Design review of a nanobody against a gamma-glutamylcyclotransferase AIG2-like domain-containing protein

Target sequence: MEKRYYIAYGSNLNIRQMRMRCPSARIIGTAEIPGYGLLFKGSRTGSYLTIEPKEGVSVPVAVWETTEEDEAALDRYEGFPAFYYKAEMKLPIKGIRSGKIRSRKVYGYIMHEDRPHGIPSGYYVRTCLEGYRNFGFDEKILLEAVADSRRYCHEK

Starting nanobody, numbered sequentially: QVQLQESGGGLVQAGGSLRLSCAASGRISSRTILGWYRQAPGKERELVATILSSGDILYADSVRGRFTIARDNAKNTVYLQMNSLNPEDTAVYYCNAILYNRALRRLAEYWGQGTQVTVSS

All structures and effects on binding were computed predictions, not measurements.

The first variant added R27H and Y100H to the starting design, the initial reference. Binder R27 had no steady contact, while Y100 in CDR3 lay against target Y36 and P53. The complex was predicted to be less tight than the reference. H100 kept both partners and H27 found none, so the contacts did not explain the decline.

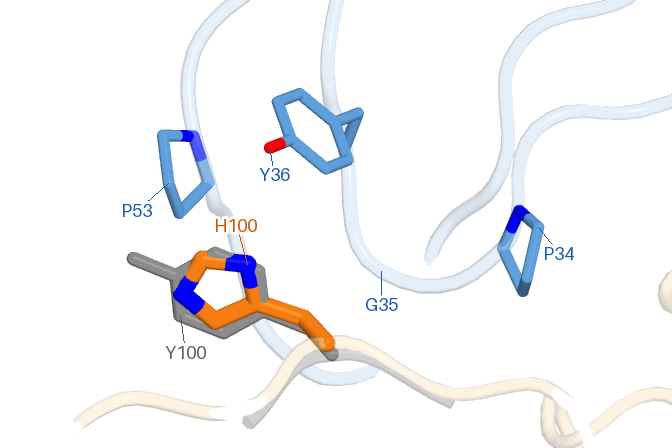
Y100H near target Y36 and P53, with the old side chain gray, the new one orange and target residues blue. Dashes in these pictures mark polar contacts in a single prediction; only those that persist from model to model count as bonds in the text.

L52K and D56R changed CDR2, where L52 touched target E32 and P92, and D56 sat near the like-charged E32. The variant was expected to fall far short of the reference in binding. It could not be placed reliably on the target. Positive charges might have suited E32, but losing leucine's nonpolar contact may have cost more.

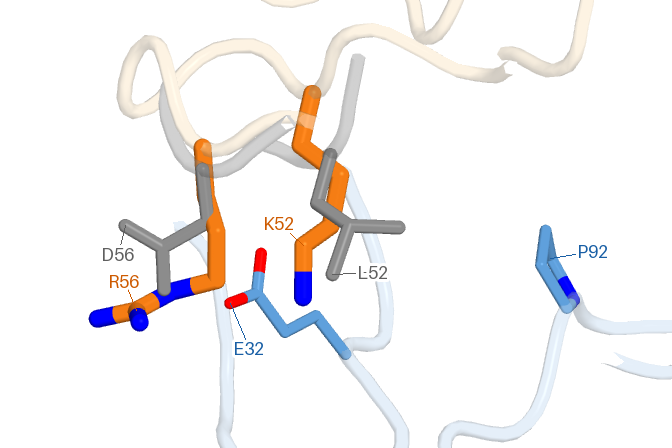
L52K and D56R laid onto the earlier pose, beside target E32 and P92.

L52N replaced the same leucine, and R102M removed a CDR3 arginine that formed a salt bridge with target E55. The binder's predicted hold was much weaker. No dependable binding mode emerged, and either the polar asparagine or the lost charge pair could have been responsible.

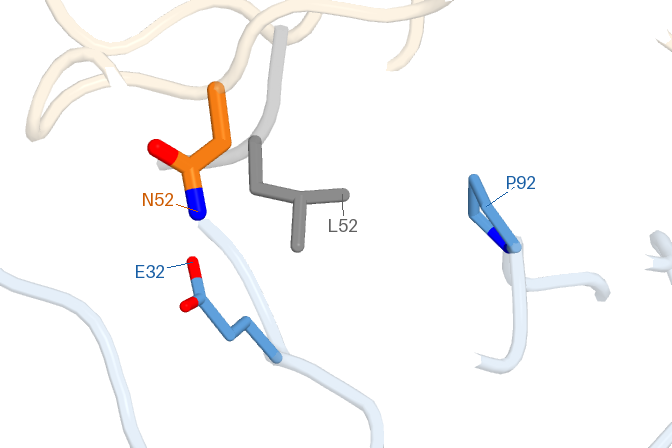
L52N laid onto the earlier pose, beside target E32 and P92.

S53T accompanied Y100W. Binder S53 hydrogen-bonded to target E32 through its backbone and touched P34, while Y100 rested on target Y36 and P53. The modelled complex was far less tight than the reference. Its geometry was uncertain, though both mutations added bulk that may have been hard to accommodate.

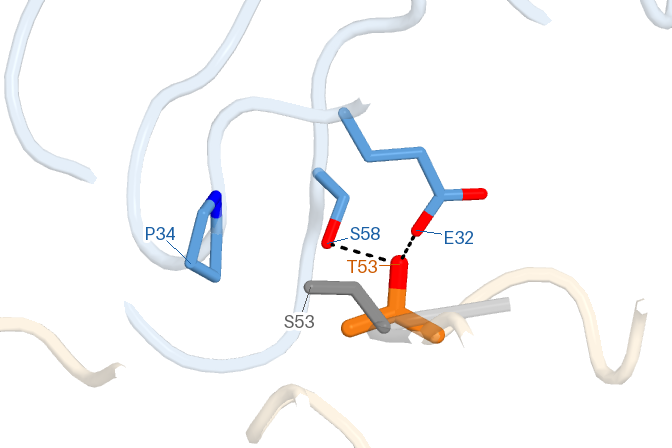
S53T near target E32, P34 and S58.

R31Y and S53P came next. R31 in CDR1 touched target G56 and V57 and hydrogen-bonded to the G56 backbone, while S53 contacted target E32 and P34. The variant was expected to surpass the reference in binding, and became the new reference. Both hydrogen bonds disappeared, but Y31 kept the packing and the new proline lay against target E32, P34 and S58. Binder L52 and I98 loosened from target P92, while binder E109 gained a salt bridge to target K90. The added packing and charge pair may have outweighed the losses.

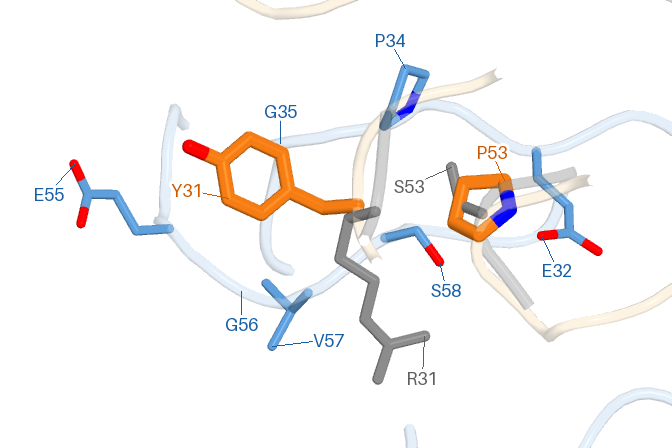
R31Y and S53P among target E32, P34, G56, V57 and S58.

L52P and L107R replaced two leucines, L52 against target E32 and L107 in CDR3 against target P34, Y36 and M89. The predicted hold was much weaker, with no reliable placement. Proline may have distorted CDR2, and arginine was probably a poor match for the largely nonpolar patch under L107.

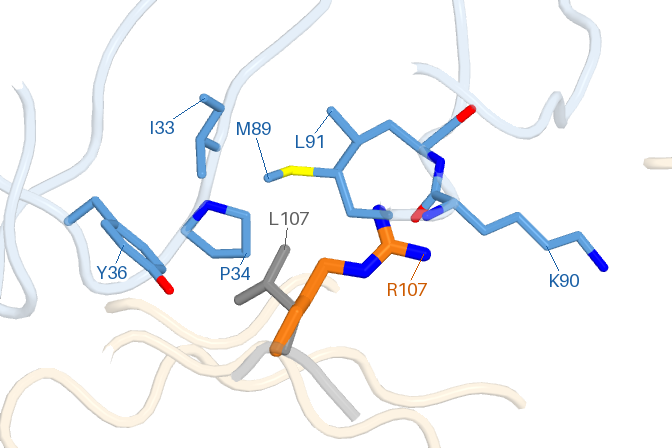
L107R laid onto the earlier pose, near target P34, Y36 and M89.

T32S and I98L altered T32, which had no steady contact, and I98, which grazed target P34, K90 and P92. The complex was predicted to be far less tight than the reference. L98 packed against P34 and S32 brushed it, but binder Y37 lost its packing on target S103, and the salt bridges from binder R102 and E109 vanished. These small changes may have shifted the wider interface.

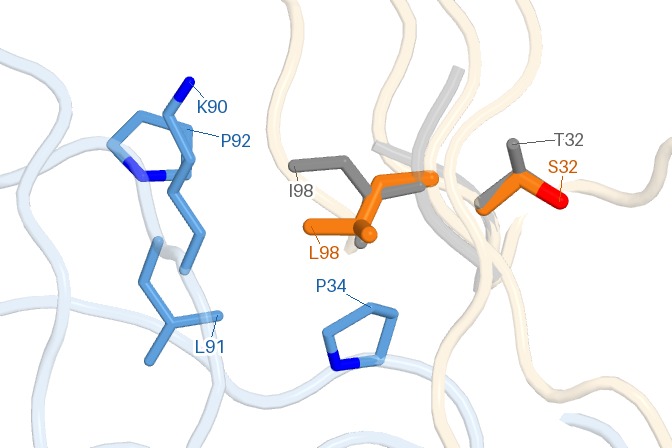
I98L and T32S near target P34, K90 and P92.

I98A and E109D shortened that lightly touching isoleucine and the glutamate paired with target K90. The variant was expected to fall short of the reference in binding. A98 only grazed target P34, and D109 seemed too short to keep the salt bridge. Binder R102 also lost target E55 and L107 lost target Y36, which gains at binder L52 and D61 apparently did not offset.

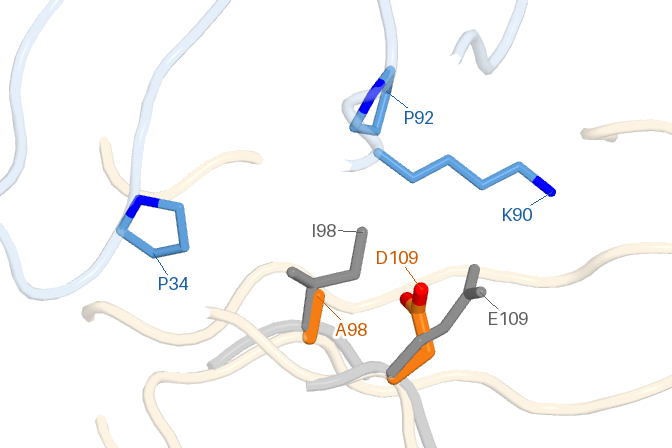
I98A and E109D near target P34, K90 and P92.

Y31D and I57A changed the tyrosine lying on target G56 and V57 and a CDR2 isoleucine without steady contact. The predicted hold was stronger, and both mutations passed into the reference. D31 kept that packing, added target G35 and hydrogen-bonded to the G56 backbone. Binder T50 replaced L47 against target P92, while A57 made no steady contact. A short polar residue plausibly suited the exposed backbone of these glycines, although I57A may have helped indirectly.

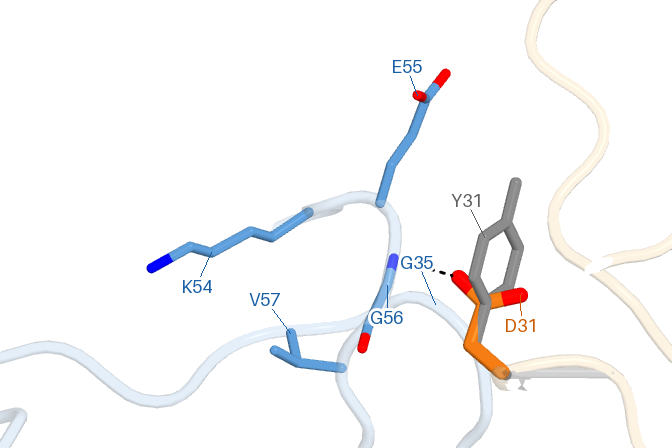
Y31D beside target G35, G56 and V57.

R27K and Y59R altered R27, by then in a salt bridge with target E55, and Y59, which grazed target I101. The modelled complex was about as tight as the reference, which was retained. K27 lost the bridge and R59 still only brushed I101, suggesting that both positions were peripheral.

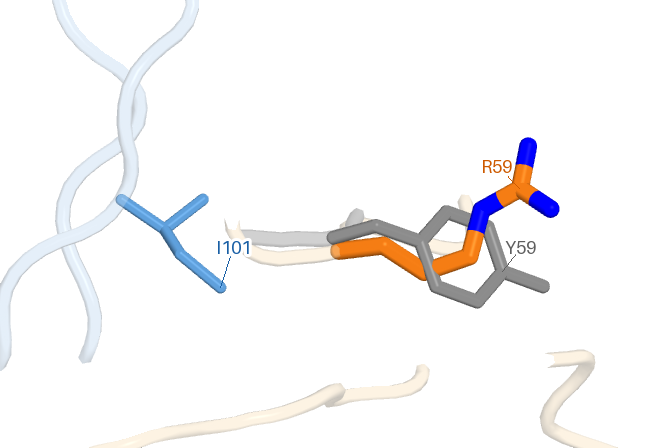
Y59R beside target I101.

P53S and D56N restored serine in place of the proline lying on target E32, P34 and S58, and neutralized the aspartate near E32. The variant was expected to surpass the reference in binding, and replaced it. S53 regained its backbone hydrogen bond to E32, which proline, lacking an amide hydrogen, could not donate. N56 only grazed E32, probably relieving repulsion. Binder D31 added a hydrogen bond to the target G35 backbone, S29 reached target E55, and L52 regained target P92. Because proline had also appeared in an improved variant, serine alone could not be credited.

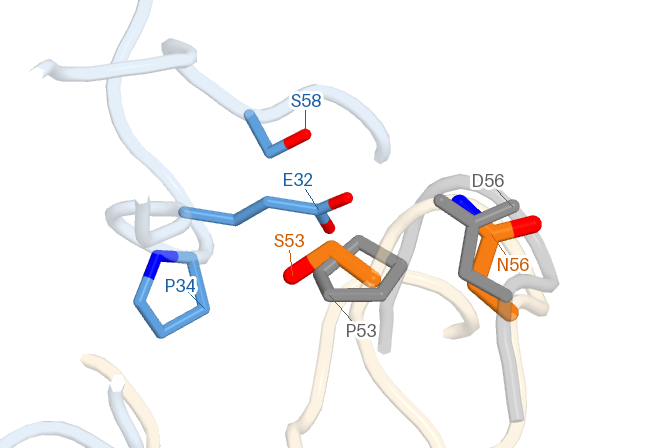
P53S and D56N near target E32, P34 and S58.

D31Y and Y100W replaced the aspartate bonded to the backbone of target G35 and G56 and the tyrosine on target Y36 and P53. The predicted hold was much weaker, and the binding mode was unresolved. Y31 had been tolerated earlier, which cast suspicion on tryptophan, although losing D31's hydrogen bonds could also have mattered.

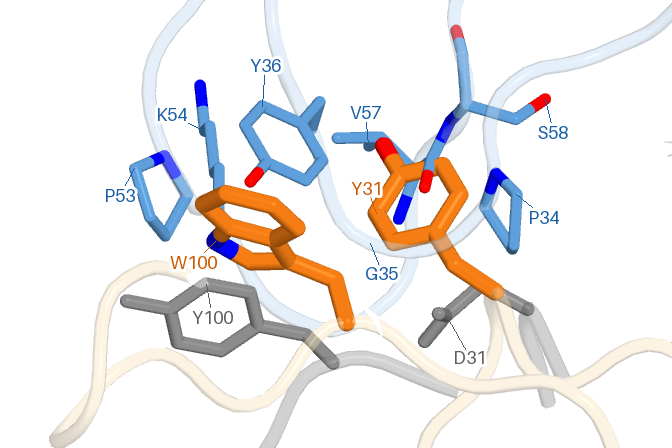
D31Y and Y100W laid onto the earlier pose, near target G35, Y36, P53 and V57.

D31R and I33L changed the same aspartate and its CDR1 neighbor I33, which lay on target P34 and P92. The complex was predicted to be far less tight than the reference. R31 kept the bond to target G56 but lost G35, and L33 added contact with target E32. Binder S53 and R102 gained polar contacts, but S54 lost its backbone bond to E32, L52 left P92 and S29 left target E55. The mutations may have unsettled CDR1 and CDR2 together.

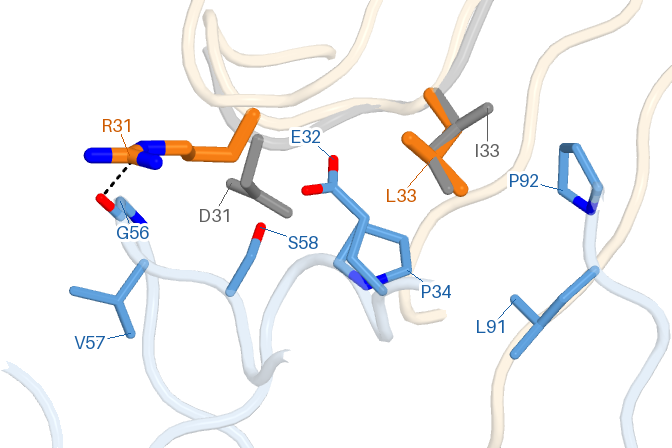
D31R and I33L near target E32, P34, G56, V57 and P92.

Y100W and L107Y enlarged two CDR3 residues that shared target Y36, with Y100 also touching target P53 and L107 touching target P34 and M89. The variant was expected to fall far short of the reference in binding. It had no trustworthy placement, perhaps because the larger rings crowded this patch.

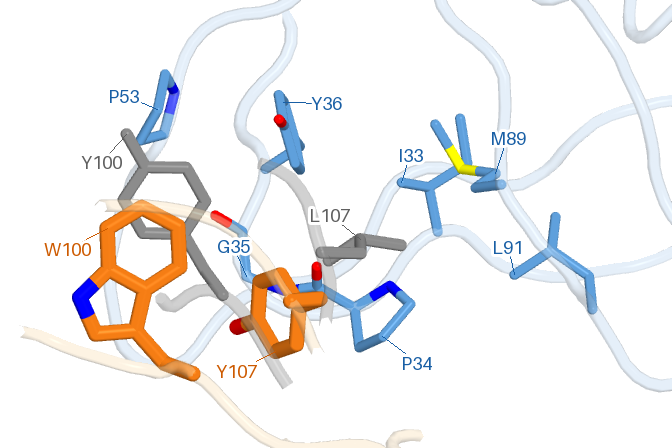
L107Y and Y100W near target P34, Y36, P53 and M89.

D31R and L52I replaced the aspartate on target G35, G56 and V57 and the leucine on target E32 and P92. The predicted hold was much weaker, and the position on the target was uncertain. Designs with R31 had docked before, so leucine's shape may have mattered as well as its nonpolar character.

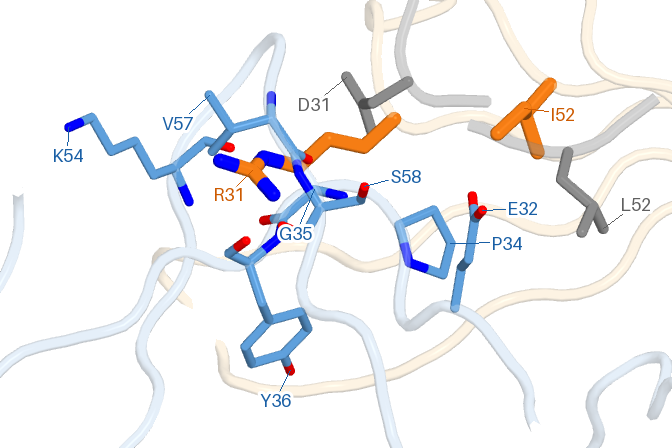
D31R and L52I laid onto the earlier pose, near target E32, G35 and V57.

L52K and Y100I changed that leucine and the tyrosine on target Y36 and P53. The modelled complex was far less tight than the reference, without a settled orientation. Adding charge beside P92 or removing the aromatic ring could each have contributed.

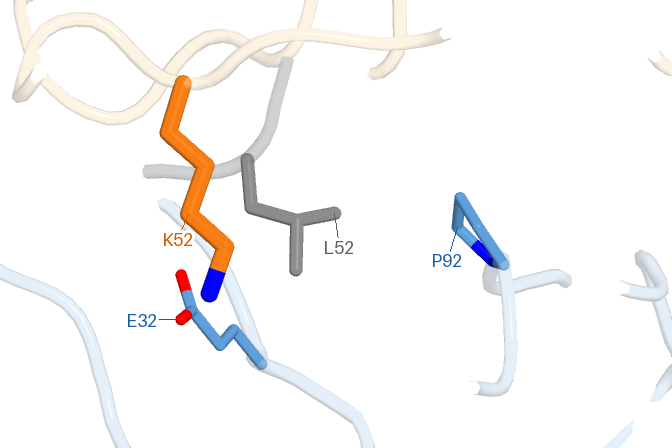
L52K laid onto the earlier pose, beside target E32 and P92.

The best design was the P53S and D56N variant, which differed from the start by R31D, D56N and I57A. It had a confidently modelled interface and was predicted to bind far better than the start.

Its sequence: QVQLQESGGGLVQAGGSLRLSCAASGRISSDTILGWYRQAPGKERELVATILSSGNALYADSVRGRFTIARDNAKNTVYLQMNSLNPEDTAVYYCNAILYNRALRRLAEYWGQGTQVTVSS

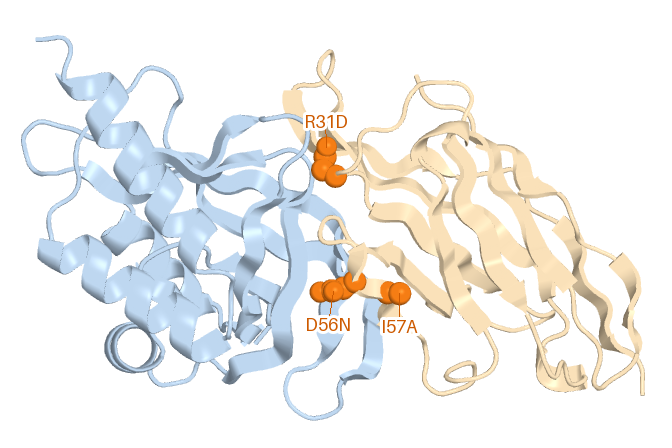
The final complex, with the target pale blue, the binder pale orange and side chains that differ from the start as orange spheres.

Overall, the predictions favored nonpolar cover for the target's P34, Y36, M89 and P92, supplied by binder I33, L52, I98 and L107, with Y100 against target Y36 and P53. Around this core they favored a short aspartate at binder 31 for the backbone of target G35 and G56, hydrogen bonds from binder S53 and S54 to target E32 with a neutral residue at binder 56, and a glutamate at binder 109 long enough to reach target K90. Framework Y37 and L47 added contacts with target S103 and I101. The predictions argued against replacing binder I33, L52, I98, Y100 or L107, even with similar residues, since every variant that did so fared worse. All mutations came in pairs, however, so these preferences remained inferences.